Target, the nickel uptake substrate-specific transmembrane region from Roseimaritima multifibrata (possibly one domain of the protein): MRFRSSILFALLLCCSTLCGQSPLATDITLTGKVWMANGEPAVGATILCDDYSPEPVRVLTDENGDFLLRVEGHWDTQISAASNDLRQQAALRISSADLRSVQNEPIRIQLRDARPIQLEIRKNGEPVAAARIGIQNRPLSLTKTDSDGNATAWVPADEKVDRIWVFHPQEGVAAWEPGQSDHQLQDGVPLQLSMHSANPHLIRMRDQFRDPVEGVTGMLPKT

Starting design, a 64-residue minibinder: MLEEIEAEVLAQSDRRIIIRLRGRVIELPINGIVAPPDLTPDGTPAFIEVKRKGRELEARLFSL

This is the structural model for those sequences.
Amino acid sequence: MRFRSSILFALLLCCSTLCGQSPLATDITLTGKVWMANGEPAVGATILCDDYSPEPVRVLTDENGDFLLRVEGHWDTQISAASNDLRQQAALRISSADLRSVQNEPIRIQLRDARPIQLEIRKNGEPVAAARIGIQNRPLSLTKTDSDGNATAWVPADEKVDRIWVFHPQEGVAAWEPGQSDHQLQDGVPLQLSMHSANPHLIRMRDQFRDPVEGVTGMLPKT
Amino acid sequence: MLEEIEAEVLAQSDRRIIIRLRGRVIELPINGIVAPPDLTPDGTPAFIEVKRKGRELEARLFSL
Repeated sequence: MRFRSSILFALLLCCSTLCGQSPLATDITLTGKVWMANGEPAVGATILCDDYSPEPVRVLTDENGDFLLRVEGHWDTQISAASNDLRQQAALRISSADLRSVQNEPIRIQLRDARPIQLEIRKNGEPVAAARIGIQNRPLSLTKTDSDGNATAWVPADEKVDRIWVFHPQEGVAAWEPGQSDHQLQDGVPLQLSMHSANPHLIRMRDQFRDPVEGVTGMLPKT
Repeated sequence: MLEEIEAEVLAQSDRRIIIRLRGRVIELPINGIVAPPDLTPDGTPAFIEVKRKGRELEARLFSL
């Protein structure tokens, strides 16, 4: 028999790739409850999913501190929560392998006290508006400078700040680290950072077989 | 002057891509930015931005 049946086999393999591509078919509903540090329900608290996205999924807790999220089941999910005044925060990471079992029980989130870090961002003495500011391992602390180059980032009060980074696509970059930076982080004192121009480089991406990669499970550690 | 930087795609979904760049495994949100520690030899900040451009992804490294 000739190899023309191989063409039909290839067509059958193409059909099999359609089964795992719909996010709506794999969406997982997560429910949960949030408590303030004093043990009362956290009413009107913000819940963020996909904190590193420019447009994260955002919901509020209700009068009982309850929330509902829809997430994709193919990826690890990071849930970040903050009281409406930002003074209490928490984060929870759920691996993609655990998401389906977690949906059987409400997620429990306990908020902790947070403190503000005030920042003033300049380049050559001029304020830098719309600069993105993050704190390492604190996605809820993502913020942007206003027109005066000012911003406030919130972090849990009982935790050290390891690294603050600043990014602006046109104006460049800055960072602050304890022990390596000229400025010290002091409570109630704005941290002043000077940005430096950065050069963009295009990243050429390829797979091992020069084909697109689809349907991935198993998330790697963030760093 | 364009410096060519190559990365190997290890995994991709609708929201994230995982790459190997200069021996480091980095998880990147699509339409987002990360600042991986220790990406530069002198410790200066470096940032990777990934944008979806239609059906394609464009990734850029920003460094001093």

The site centred on target residues 199 to 206, most of them in a strand, which formed backbone hydrogen bonds with the binder's first and sixth strands. Beside it lay a hydrophobic surface formed by target Trp165, Phe167 and Val173, and a further patch included target Asp50, Tyr52, Glu72 and Trp75. All structures were computed, and every effect on binding was estimated from them, not measured.

The starting design served as the current lead for the first variant, Ile19Val/Ala59Val. Binder Ile19 had grazed target Met205, while Ala59 had formed backbone hydrogen bonding with target Ile203 and rested against Ile203 and Met205. The pair was expected to hurt binding severely. No reliable complex emerged, so there were no new contacts to inspect. A branched valine may have been too bulky where the two strands met, although shortening Ile19 could also have contributed.

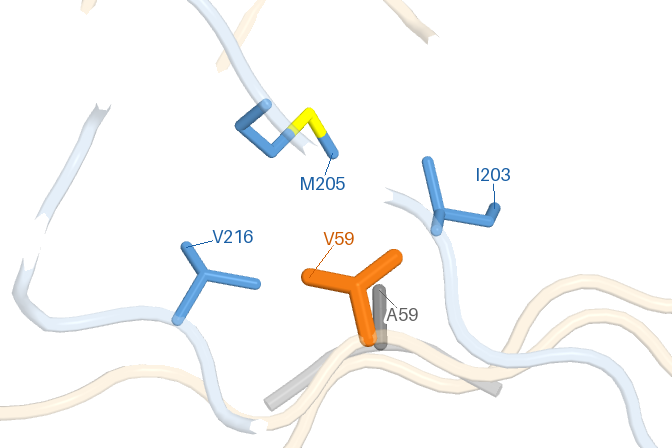
Ala59Val beside target Ile203, Met205 and Val216, with the old side chain in gray, the new one in orange and target residues in blue. Dashes in these pictures mark polar contacts in a single prediction; the description keeps to bonds found in a majority of the models.

Leu21Asn/Pro36Lys altered two binder residues with only marginal contacts, Leu21 to target Ile203 and Pro36 to target Arg163. Here the calculation pointed to a large loss, and the binder could not be placed with confidence. Such light contacts did not explain the result. Asparagine may have disturbed the binder's own hydrophobic packing, or lysine may have loosened a loop that proline had stiffened.

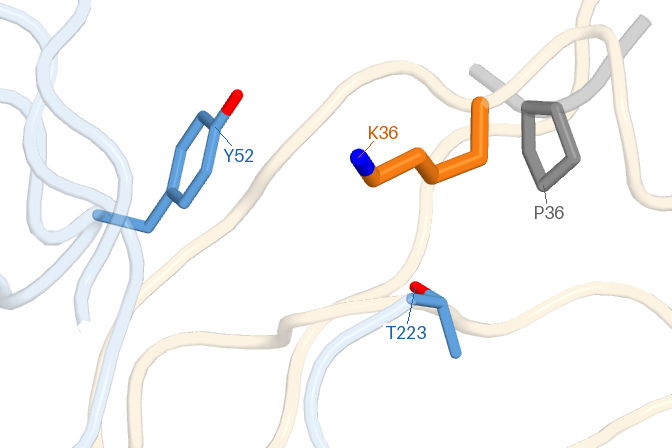
Pro36Lys, shown with target Tyr52 and Thr223.

In Glu6Lys/Phe62Met, binder Glu6 had formed a salt bridge with target Arg206, and Phe62 had lain against target Phe167, Ala198 and Pro200. These mutations were expected to hurt greatly. The binding mode became uncertain. Lysine would put a positive charge next to an arginine, and methionine lacks a flat aromatic face, but the two effects could not be separated.

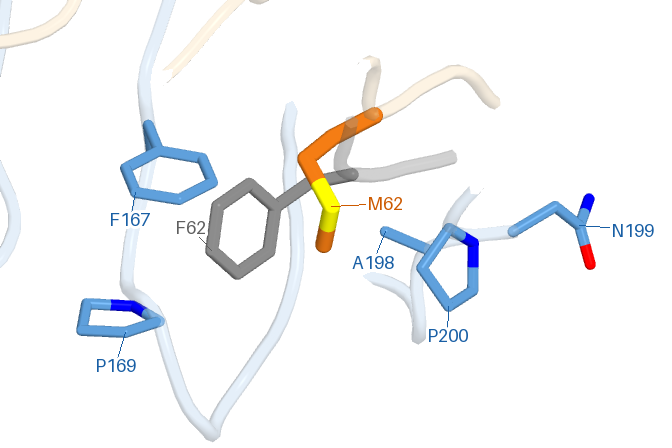
Phe62Met among target Phe167, Pro169, Ala198, Asn199 and Pro200.

Leu21Thr/Phe62Arg revisited the binder leucine near target Ile203 and the phenylalanine between target Phe167 and Pro200. Predicted binding fell steeply, again without a trustworthy complex. A charged arginine was probably ill suited to that largely nonpolar hollow, and threonine also made position 21 smaller and more polar.

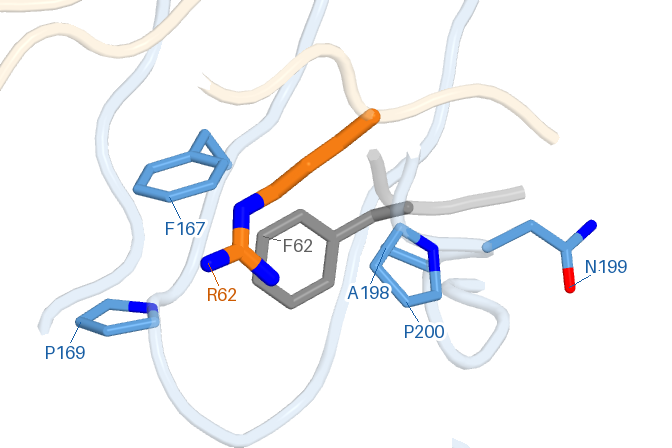
Phe62Arg with target Phe167, Pro169, Ala198, Asn199 and Pro200.

Ile17Pro/Phe62His combined another substitution in the same hollow with one at binder Ile17, which had leaned on target Met205. The combination was expected to hurt. Pro17 made no consistent contact, and His62 reached only target Phe167. Binder Leu28 picked up target Met205, but binder Ile18, Pro29 and Asn31 lost target Trp75, Tyr52 and Pro54, respectively. Proline, which has no backbone NH, may have distorted the second strand, while the smaller, more polar histidine apparently filled the hollow less well.

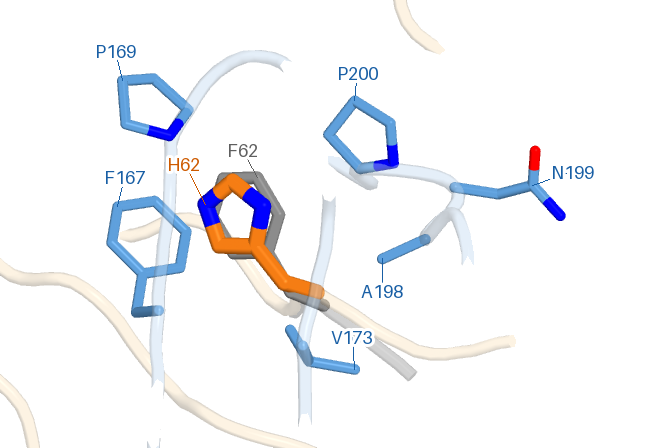
Phe62His near target Phe167, Pro169, Val173, Ala198 and Pro200.

Glu3Pro/Glu6Asp changed the binder's N-terminal segment, where Glu3 had touched target His201 and Glu6 had paired with target Arg206. This variant was expected to help, and it became the current lead. Pro3 kept the His201 contact and added a backbone hydrogen bond with target Leu202, while Asp6 preserved the salt bridge. Proline may have held the loop in a shape that extended the strand pairing. Together with the earlier lysine variant, the result also suggested that negative charge mattered more than length at position 6.

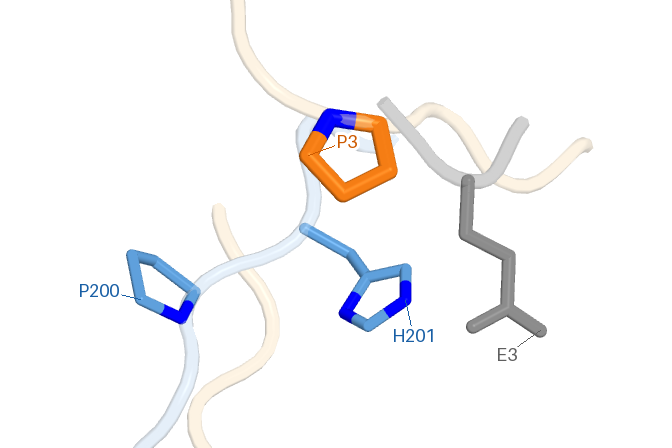
Glu3Pro beside target Pro200 and His201, with the old binder overlaid on the new pose.

In the current lead, binder Pro29 rested on target Tyr52 and Ser53, and Phe62 still touched target Phe167, Ala198 and Pro200. Introducing Pro29Ile/Phe62Met was expected to hurt binding. Ile29 retained Tyr52 but not Ser53, and Met62 kept all of the phenylalanine's partners. The contacts therefore explained little, although the rigid rings may have fitted these surfaces more closely than their replacements did.

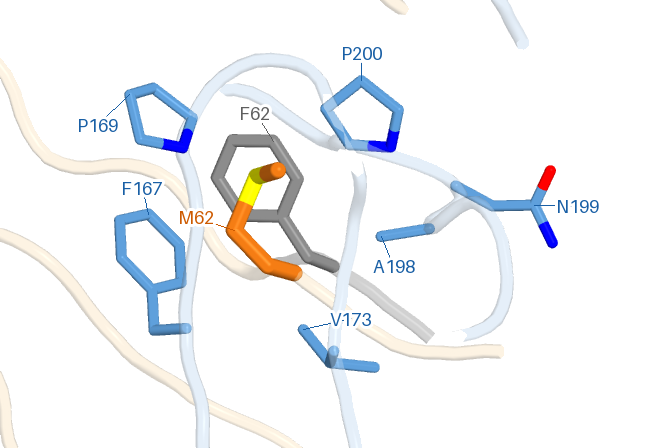
Phe62Met with target Phe167, Pro169, Val173, Ala198 and Pro200.

Pro29Phe/Ile48Arg replaced the same proline, next to target Tyr52 and Ser53, along with binder Ile48, which had contacted target Ile203. A large drop in binding was predicted, and no dependable arrangement of the chains was found. Arginine would have brought a charge into a hydrophobic contact beside the paired strands, and phenylalanine may have been too large for position 29.

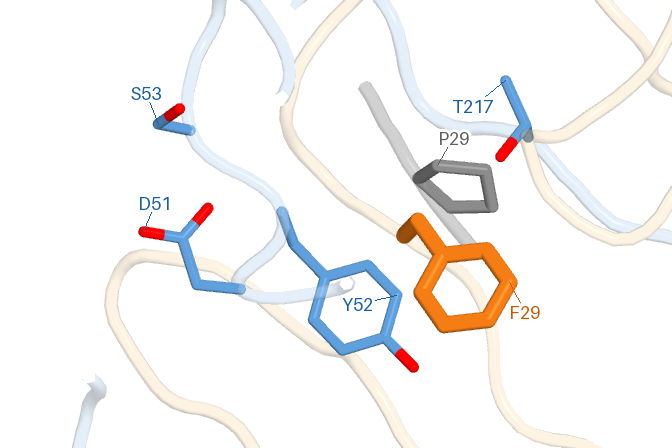
Pro29Phe alongside target Asp51, Tyr52, Ser53 and Thr217.

Before the Pro3Val/Ile33Leu mutations, binder Pro3 had touched target His201 and hydrogen-bonded with the Leu202 backbone, and Ile33 had sat against target Phe167. The variant was expected to hurt. Yet Val3 kept both interactions, Leu33 reached target Trp165 as well as Phe167, and binder Ile5 gained target His201. These contacts did not account for the decline. It may have reflected the loss of proline's rigidity, or of the beta-branching that suits isoleucine to a strand.

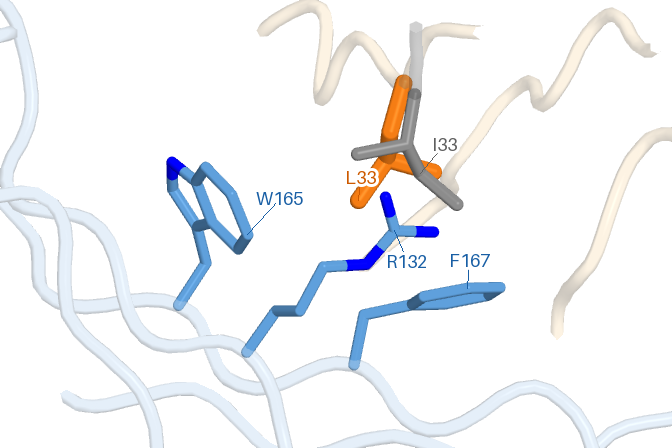
Ile33Leu with target Arg132, Trp165 and Phe167.

Leu28Val/Ile33Val shortened two binder side chains, of which Leu28 had made no persistent target contact and Ile33 had touched target Phe167. The changes were expected to help, and both were carried forward in the current lead. The binder shifted on the target. Val28 remained without a regular partner, Val33 met target Trp165 and Phe167, and binder Glu49 and Phe62 gained target Phe167 and Pro169, respectively. Leucine had also reached both aromatic residues from position 33, so that contact alone was an unlikely explanation. The compact, strand-favoring valines may instead have let the sheet settle differently.

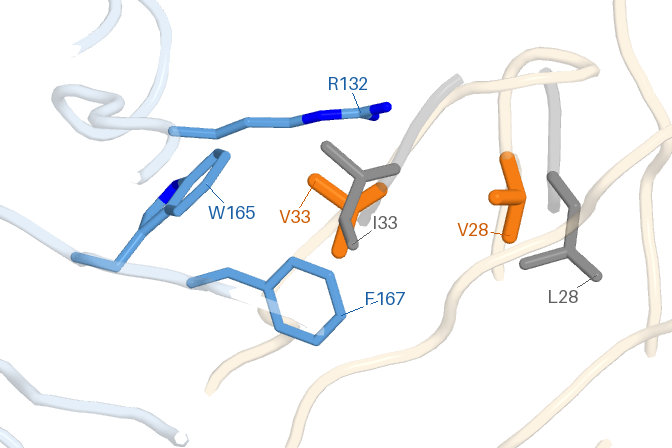
The Leu28Val/Ile33Val mutations, shown with target Arg132, Trp165 and Phe167.

Ile18Arg/Ser63Thr involved binder Ile18, which had lain against target Trp75, and Ser63, whose backbone had hydrogen-bonded with target Asn199. This pair was expected to help and was adopted into the current lead. Both interactions persisted as the binder shifted again. Binder Val9, Arg15 and Glu27 gained contacts with target Arg206, Glu72 and Trp75, respectively, while Phe62 lost target Pro169. Arginine can lie along a tryptophan ring and may have suited this acidic neighborhood, and threonine may have steadied the end of the sixth strand. Neither mutation was tested alone.

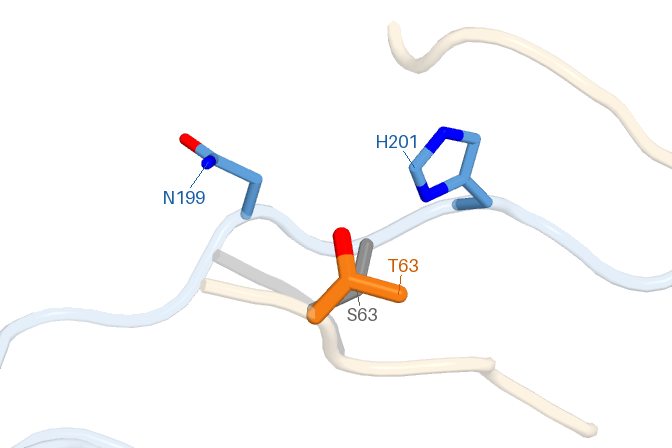
Ser63Thr next to target Asn199 and His201.

Asn31Asp/Arg60Lys acted on peripheral contacts, as binder Asn31 had only brushed target Pro54, and Arg60 had done the same with target His201 and Ile203. Predicted binding was essentially unchanged, and the current lead was kept. Asp31 formed a backbone hydrogen bond to target Arg132, which binder Val33 now also touched, while Lys60 lightly met target residues 201 to 203. The added contacts were perhaps too exposed to contribute much.

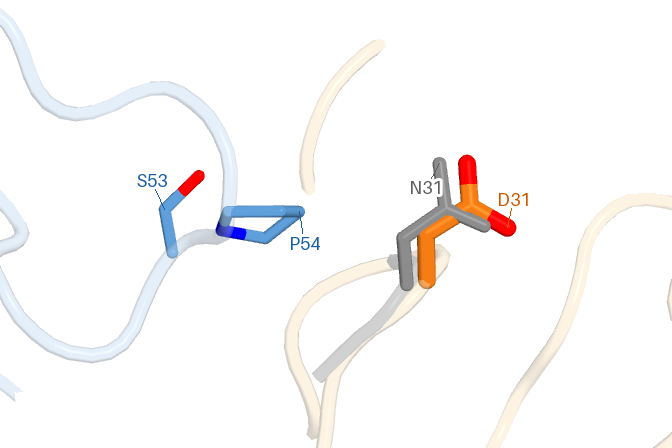
Asn31Asp near target Ser53 and Pro54.

Ala7Asp/Glu8Tyr fell in the binder's first strand, where Ala7 had made backbone hydrogen bonds with target Arg204 and Arg206, and Glu8 had touched target Gln208. The mutations were expected to hurt substantially. The binder moved, neither new residue held a lasting contact, and binder Pro3 and Glu4 came away from target Leu202, with Pro3 also losing His201. New contacts from binder Gln12, Leu57 and Glu58 to target Phe209, Met205 and Leu202 did not compensate. Aspartate is a poor strand former and may have disrupted the pairing despite the nearby arginines, although tyrosine could have shared responsibility.

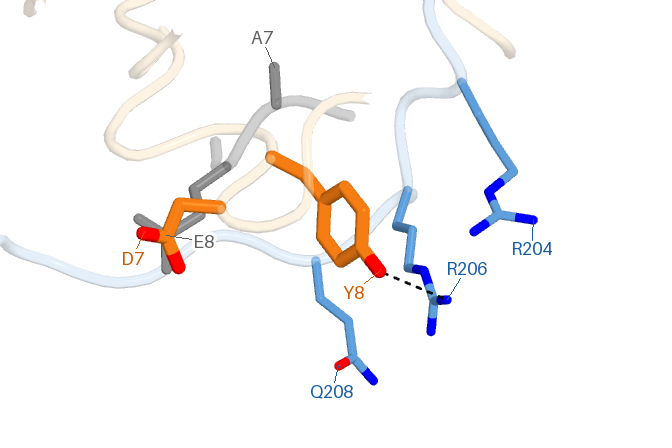
Ala7Asp/Glu8Tyr with target Arg204, Arg206 and Gln208, the old binder superimposed on the new pose.

For Arg18Asn/Phe62Ile, the outgoing binder residues were Arg18, against target Trp75, and Phe62, against target Phe167, Ala198 and Pro200. The model indicated a large loss of binding. Asn18 still touched Trp75, but Ile62 no longer reached Ala198, and binder Ile48 and Ala59 lost target Ile203 and Met205, respectively. Binder Ile19 gained target Met205, and Thr63 added a hydrogen bond to the target Asn199 backbone. Isoleucine probably failed to reproduce the ring's fit, and the short asparagine may have covered less of the tryptophan.

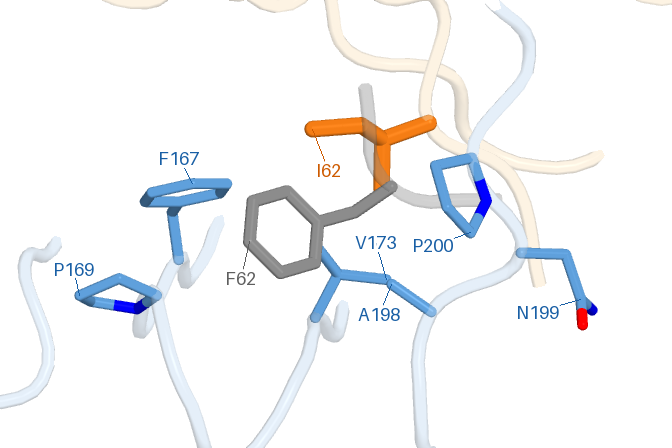
Phe62Ile among target Phe167, Pro169, Val173, Ala198 and Pro200.

Val9Leu/Glu27Asp changed binder Val9, which had touched target Met205 and Arg206 and hydrogen-bonded with the Arg206 backbone, and Glu27, which had contacted target Trp75. The variant was expected neither to help nor to hurt appreciably, and it was not carried forward. Leu9 kept Met205 and the hydrogen bond but lost the packing against Arg206, while Asp27 kept Trp75 and sat near the like-charged target Asp76. Binder Ile19, Glu58 and Phe62 gained target Met205, Leu202 and Pro169, respectively, whereas Ala35 lost its hydrogen bond to target Arg163 and Ala59 lost Met205. These gains and losses may have cancelled.

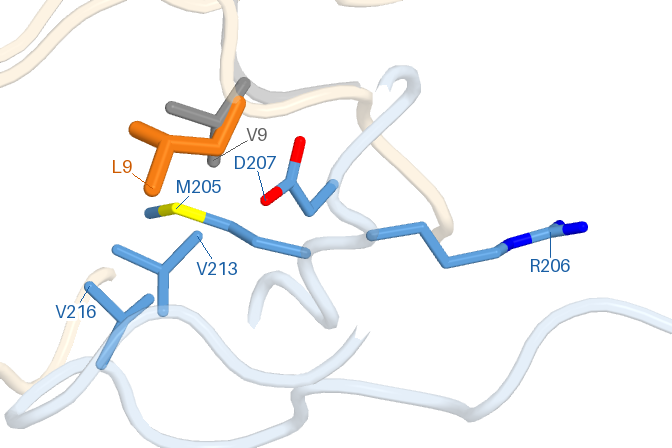
Val9Leu beside target Met205, Arg206, Asp207, Val213 and Val216.

The best design overall carried Glu3Pro/Glu6Asp/Ile18Arg/Leu28Val/Ile33Val/Ser63Thr. It was expected to bind far better than the starting design, and its interface was modelled with confidence.

Final design: MLPEIDAEVLAQSDRRIRIRLRGRVIEVPINGVVAPPDLTPDGTPAFIEVKRKGRELEARLFTL

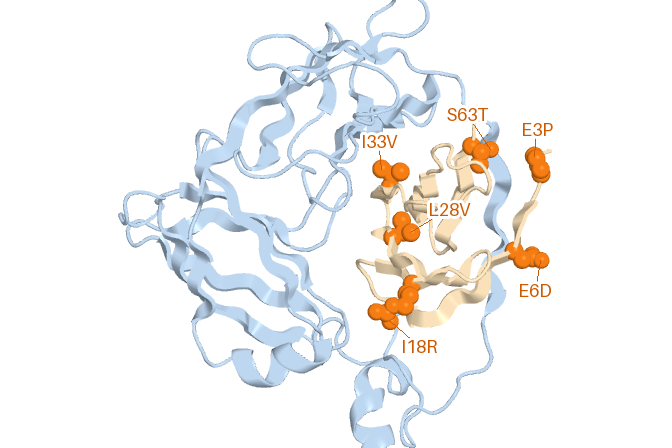
The whole final complex, with the target in pale blue, the binder in pale orange and the side chains that differ from the start as orange spheres.

Overall, the predictions favored a binder that paired its backbone with target residues 199 to 206, through binder positions 3, 5, 7 and 9 on the first strand and its approach, and 59, 61 and 63 on the sixth. Preferred side chains there included proline at 3, acidic residues at 4 and 6 facing target Arg204 and Arg206, alanine at 7 and 59, and threonine at 63. Target Ile203 and Met205 were covered by hydrophobic binder residues at 5, 9, 17, 48 and 61. Around target Trp165 and Phe167, the favored binder had valine at 33 and phenylalanine at 47 and 62, and every variant replacing Phe62 was predicted to bind less well. Around target Asp50, Glu72 and Trp75, it had arginines at 15, 16 and 18, with Pro29 against target Tyr52.

The predictions disfavored positive charge opposite target Arg206, polar or charged residues at binder positions 21, 48 and 62, proline or aspartate at strand positions 17 and 7, respectively, and added bulk at 29 and 59. Because mutations were always made in pairs, each of these preferences remained an inference.